Substitutions in a minibinder against a Pedobacter response regulatory domain

A methionine flanked by aspartates marks the binding site on the target, a response regulatory domain-containing protein from Pedobacter. The binder is a helical minibinder of 64 residues. Nothing here is measured in the laboratory: all structures and effects on binding are computed.

Target sequence: MGKIFVLEDDKDIREVVTMMLESENYTVVSFANVHDFMQRDMKEIPDLFILDVMLPDGSGLDVCGRLKAESSLANAPIIIMSAHASVEEVRNGCGAESFIQKPFDMDFFLGKVRSQIENSA

Starting binder sequence: PPLTPEERAERIRDGKVLREIVRFLLRRIREIEESGDTSEAARARIQELQDFIDAQMRSPSFNA

That methionine, target Met106, lies against Asp14, Val17 and Leu18 of binder helix 1. Further along, this helix covers target Val16, Met19 and Met20 and reaches Asp12. Binder helix 2 runs from the acidic pair of target Asp10 and Asp12 to the target loop spanning Lys102 to Asp105, and the binder loop that follows meets target Asp107. Each mutant is compared with the reference, the best design so far, which is initially the starting binder.

(1) E48T, in binder helix 2, is predicted to strengthen binding greatly. Glu48 holds a negative charge near target Asp10, whereas the uncharged Thr48 only grazes target Ile13. Elsewhere, binder Leu49 gains contact with target Asp12, and the backbone of binder Ser61 loses its hydrogen bond to target Asp107. Relief of charge repulsion is the likely source of the gain, and this mutant becomes the reference.

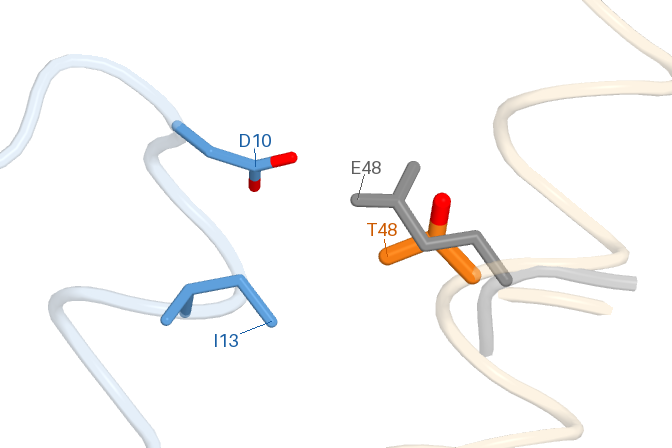
E48T is shown with the old side chain in gray, the new one in orange, and target Asp10 and Ile13 in blue. In every panel, a dashed line is a polar contact in that particular model; some don't hold up in repeat predictions, and the text doesn't count them.

(2) With R45G, also in helix 2, computed binding goes down sharply. Arg45 forms salt bridges with target Asp10 and Asp12, which glycine cannot do, and glycine may also loosen the helix. The mutant cannot be placed reliably on the target, so its contacts are unknown. Arg45 stays.

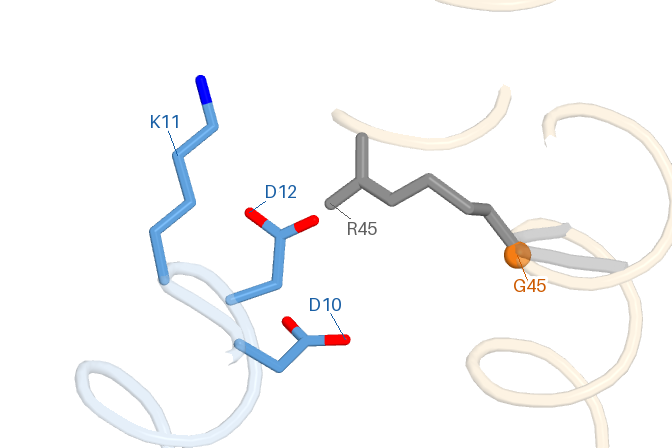
R45G is overlaid on the reference pose beside target Asp10, Lys11 and Asp12.

(3) S61H, in the binder loop, is predicted to be neutral. Ser61 hydrogen-bonds to target Asp107, while His61 makes only glancing contact with it. That bond appears to contribute little, and the change is not kept.

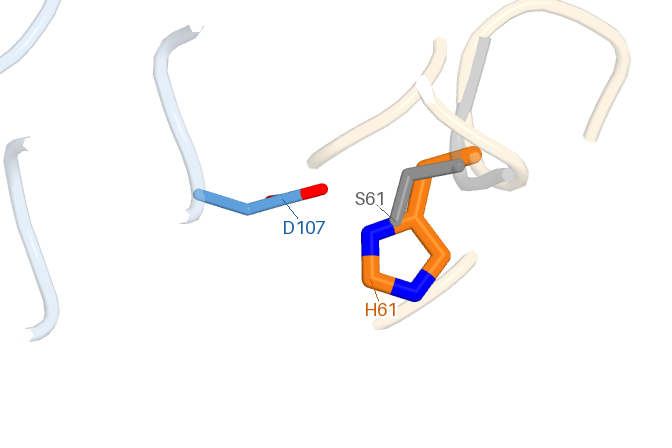
S61H is shown with target Asp107.

(4) The helix 1 change R28G is predicted to be strongly deleterious. Arg28, although near the like charge of target Lys11, rests against target Asp12 and forms a salt bridge with it. No dependable bound arrangement emerges for the mutant, so the lost bridge is a plausible cause, as is a more flexible helix. The reference stands.

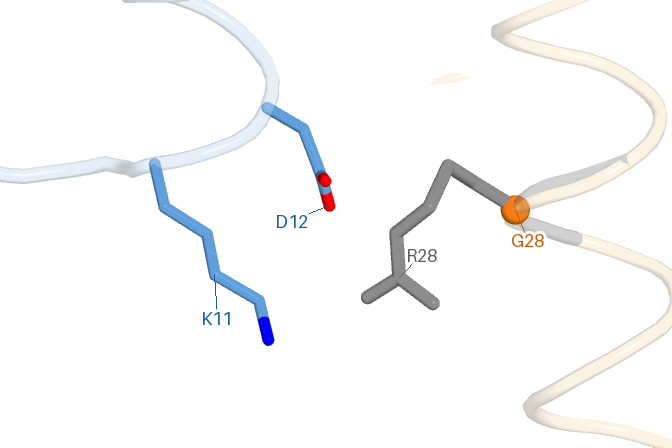
R28G is superimposed on the reference pose near target Lys11 and Asp12.

(5) Q56H, in helix 2, is predicted to destabilize the complex markedly. Gln56 lies against target Asp105 and hydrogen-bonds to the backbone of target Phe104 and Met106. His56 keeps the Asp105 contact and the Met106 bond and reaches target Met20, but loses the bond to Phe104. The rigid ring probably cannot reproduce the geometry of the glutamine amide, and Gln56 is retained.

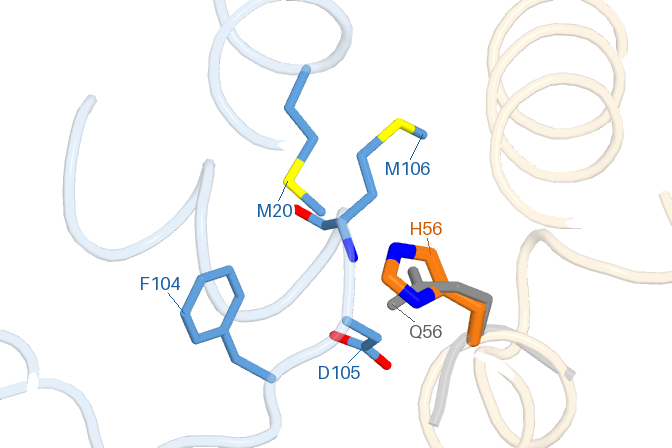
Q56H is shown among target Met20, Phe104, Asp105 and Met106.

(6) Computed binding falls steeply with F52L, in helix 2. Phe52 nestles among target Ile13, Lys102, Pro103 and Phe104, of which Leu52 reaches only Pro103. The smaller side chain seems to leave this surface underfilled, and a contact gained between binder Ala55 and target Asp105 does not compensate. The change is dropped.

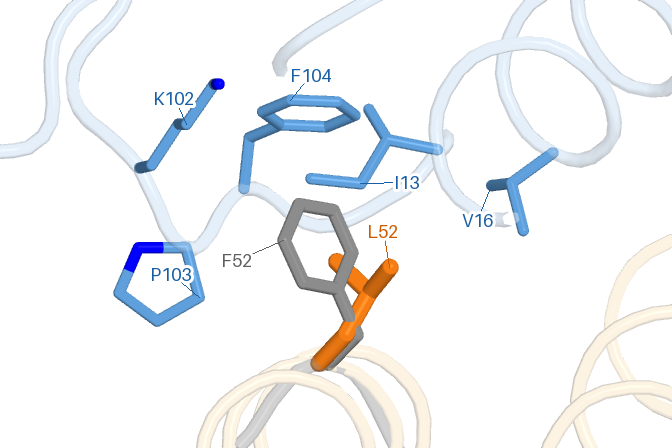
F52L is shown with target Ile13, Val16, Lys102, Pro103 and Phe104.

(7) R45K, in helix 2, is predicted to be beneficial. Lys45 preserves the salt bridges of arginine with target Asp10 and Asp12 and also packs against these residues, although binder Leu49 loses its contact with Asp12. The slimmer lysine may fit the acidic pair more closely. This mutant is the new reference.

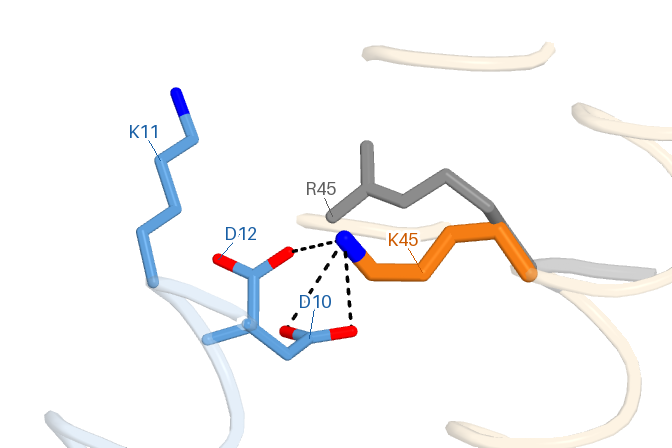
R45K is shown beside target Asp10, Lys11 and Asp12.

(8) F52Y leaves computed binding essentially unchanged. Like phenylalanine, Tyr52 contacts target Ile13, Lys102, Pro103 and Phe104, while binder Lys45 ceases to pack against target Asp10. Taken with F52L, this suggests that the aromatic ring matters and the hydroxyl adds little. The reference keeps Phe52.

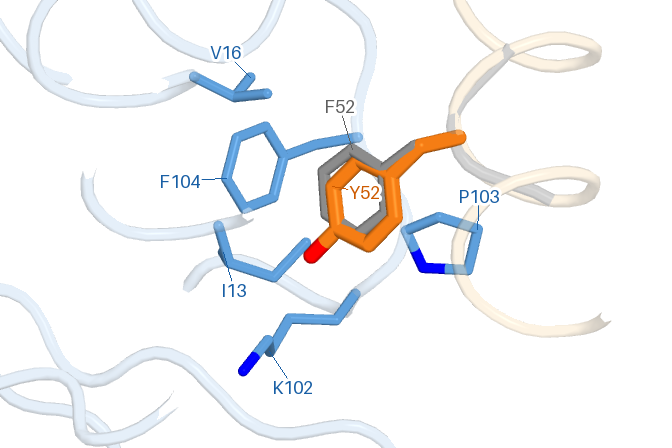
F52Y is shown among target Ile13, Val16, Lys102, Pro103 and Phe104.

(9) F24W, in helix 1, is predicted to weaken binding substantially. Either ring contacts target Asp12, Glu15, Val16 and Met19. With tryptophan, however, binder Ile21 loses contact with target Val16, and binder Lys45 no longer packs against target Asp10 and Asp12. The bulkier ring may disturb the fit of its neighbours, and it is not adopted.

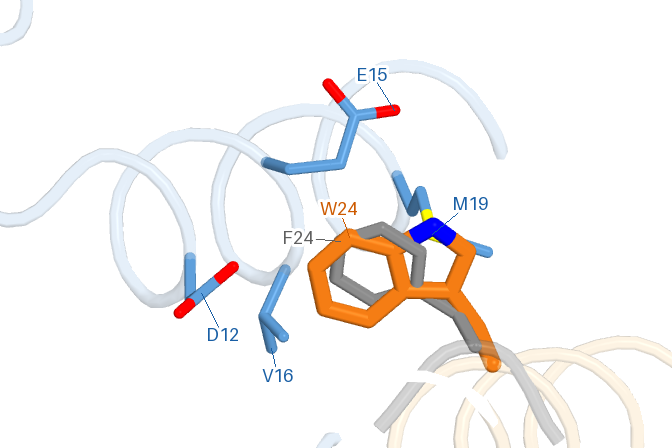
F24W is shown against target Asp12, Glu15, Val16 and Met19.

(10) R28A is predicted to destabilize the complex severely. The salt bridge from Arg28 to target Asp12 disappears, Ala28 makes no persistent contact, and the binder shifts on the target. Because alanine favors helices, the loss of the long, charged side chain explains this result and R28G better than flexibility does. Arg28 remains.

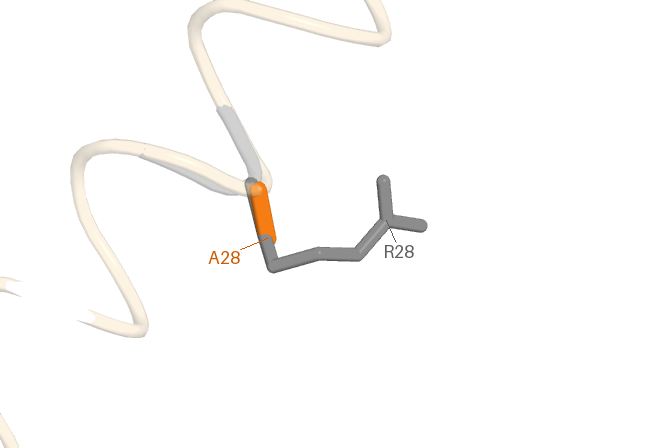
R28A is shown with the reference binder overlaid on the new pose and no target residue near enough to draw.

(11) For K45S, computed binding goes down by a large margin. Serine is short and uncharged, so it cannot replace the salt bridges of Lys45 with target Asp10 and Asp12, and the mutant has no reliably modelled binding position. Together with R45G and R45K, this points to a need for positive charge here. Lys45 stays in the reference.

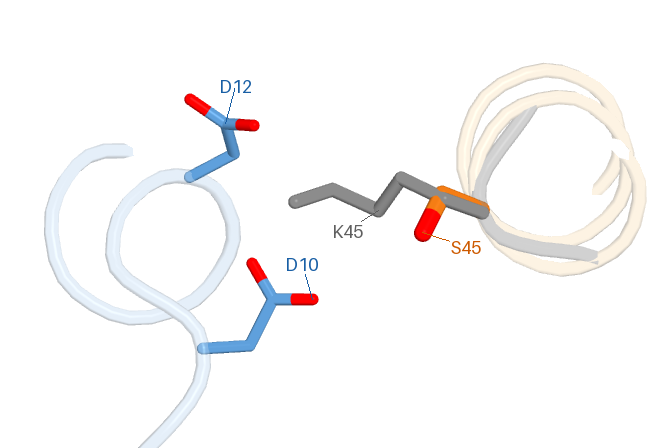
K45S is overlaid on the reference pose beside target Asp10 and Asp12.

(12) The helix 1 change D14N is predicted to be neutral. Asp14 touches target Met106 and sits near the like charges of target Glu24 and Asp107. Asn14 keeps the Met106 contact, removes the charge and hydrogen-bonds to Asp107, while binder Lys45 loses its packing against target Asp10. The contacts do not explain the lack of a gain, and the change is not carried forward.

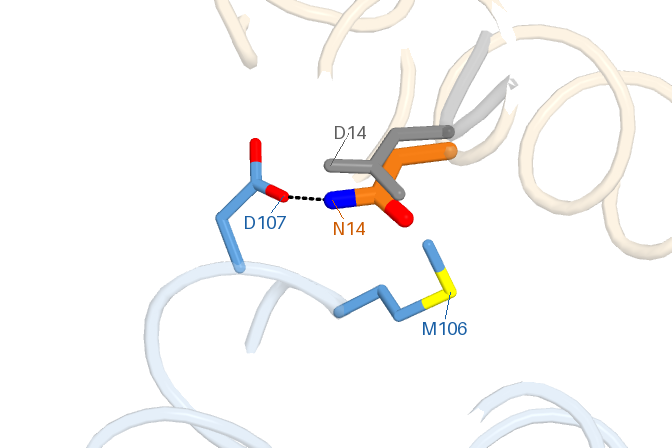
D14N is shown with target Met106 and Asp107.

(13) S59L, in the binder loop, is predicted to stabilize the complex. Ser59 hydrogen-bonds to target Asp107, whereas Leu59 lies across target Asp105 and Asp107. The broader contact apparently outweighs both the lost bond and the loss of packing between binder Lys45 and target Asp10. The mutant becomes the reference.

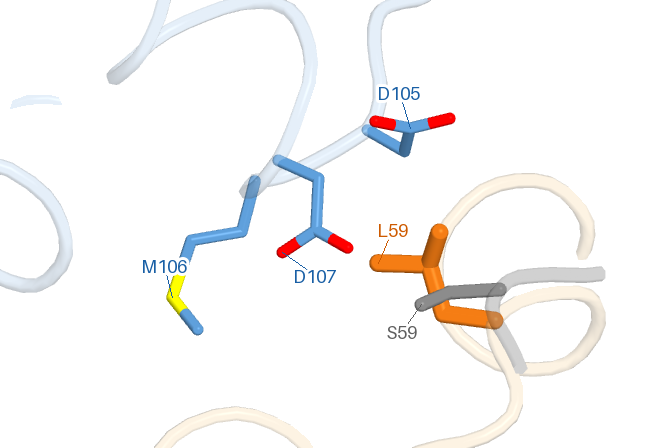
S59L is shown beside target Asp105, Met106 and Asp107.

(14) Q56Y is predicted to be highly deleterious. Tyr56 keeps the contact with target Asp105 and the hydrogen bond to the Phe104 backbone and reaches target Val16, but loses the bond to Met106. Binder Ala55 and Leu59 also part from target Asp105 and Asp107, respectively. As with histidine, a ring seems unable to bridge the target backbone as glutamine does, and Gln56 stays.

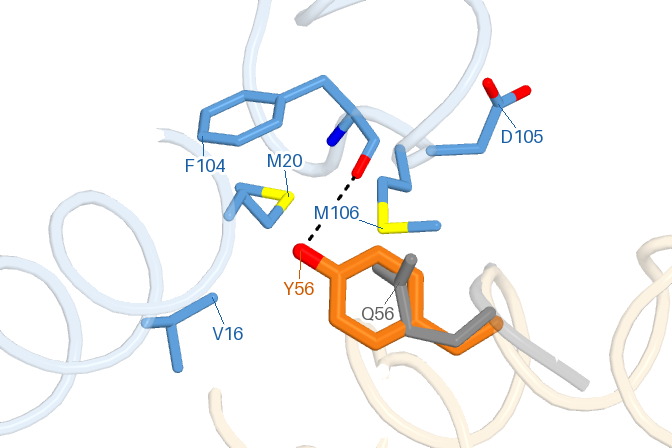
Q56Y is shown among target Val16, Met20, Phe104, Asp105 and Met106.

(15) Computed binding holds steady with L49K, in helix 2. Leu49 only brushes target Asp12 and Ile13. Lys49 packs against Asp12 and forms a salt bridge with it, but binder Lys45 gives up those same interactions. One lysine appears simply to replace the other at Asp12, and the reference is unchanged.

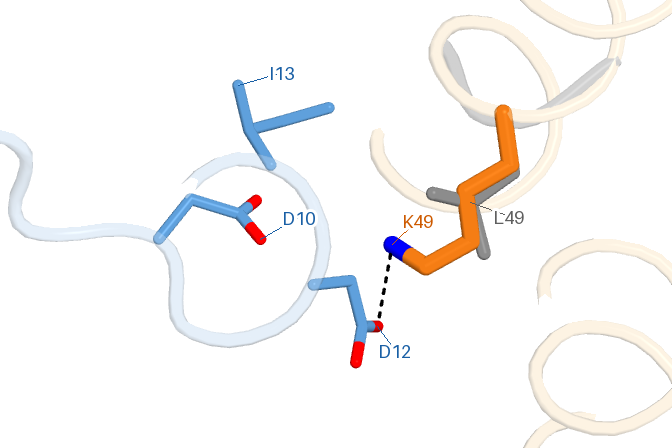
L49K is shown with target Asp10, Asp12 and Ile13.

(16) L18I, in helix 1, is predicted neither to strengthen nor to weaken binding appreciably. Leucine and isoleucine both rest on target Met106, which binder Leu59 also contacts in the mutant. Either hydrophobic side chain seems adequate, and Leu18 is retained.

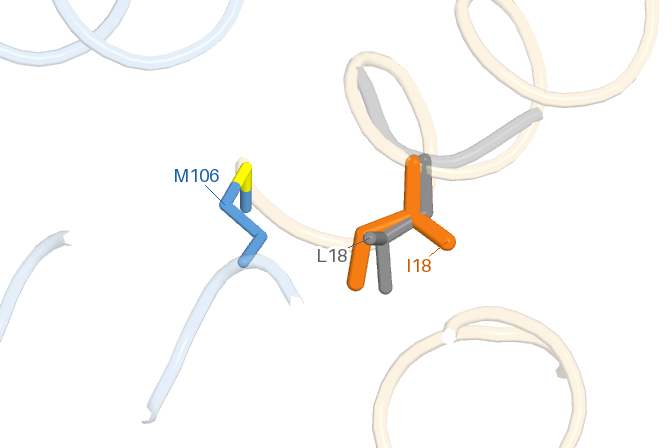
L18I is shown against target Met106.

The best design overall carries E48T, R45K and S59L. It is predicted to bind far better than the starting binder, and its interface is modelled with confidence.

Final binder sequence: PPLTPEERAERIRDGKVLREIVRFLLRRIREIEESGDTSEAARAKIQTLQDFIDAQMRLPSFNA

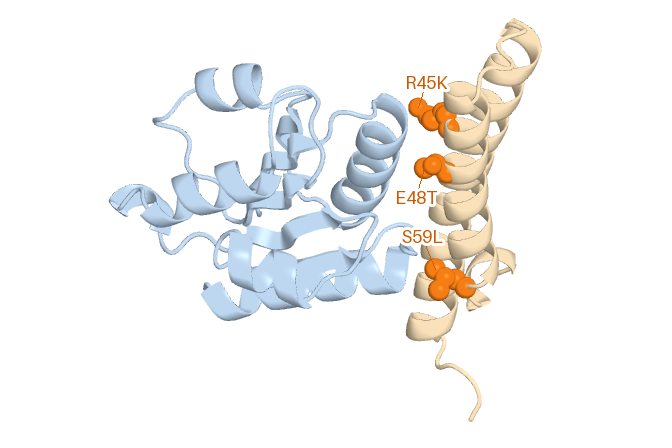
The final complex is shown with the target in pale blue, the binder in pale orange, and the side chains changed by E48T, R45K and S59L as orange spheres.

The predictions favor a binder that meets target Asp10 and Asp12 with long, positive side chains: arginine at position 28 and lysine, ahead of arginine, at 45. Nearby position 48 does much better with uncharged threonine than with glutamate. Along the target loop, they favor phenylalanine or tyrosine at 52, glutamine at 56 to bond with the backbone of target Phe104 and Met106, and leucine over serine at 59. Binder Val17, Leu18, Ile21, Phe24 and Leu25 supply the hydrophobic face over target Val16, Met19, Met20 and Met106, although positions 17, 21 and 25 are untested. The changes tried at 14, 18, 49 and 61 make little predicted difference. The choices to avoid are small, uncharged residues at 28 or 45, glutamate at 48, leucine at 52, histidine or tyrosine at 56, and tryptophan at 24.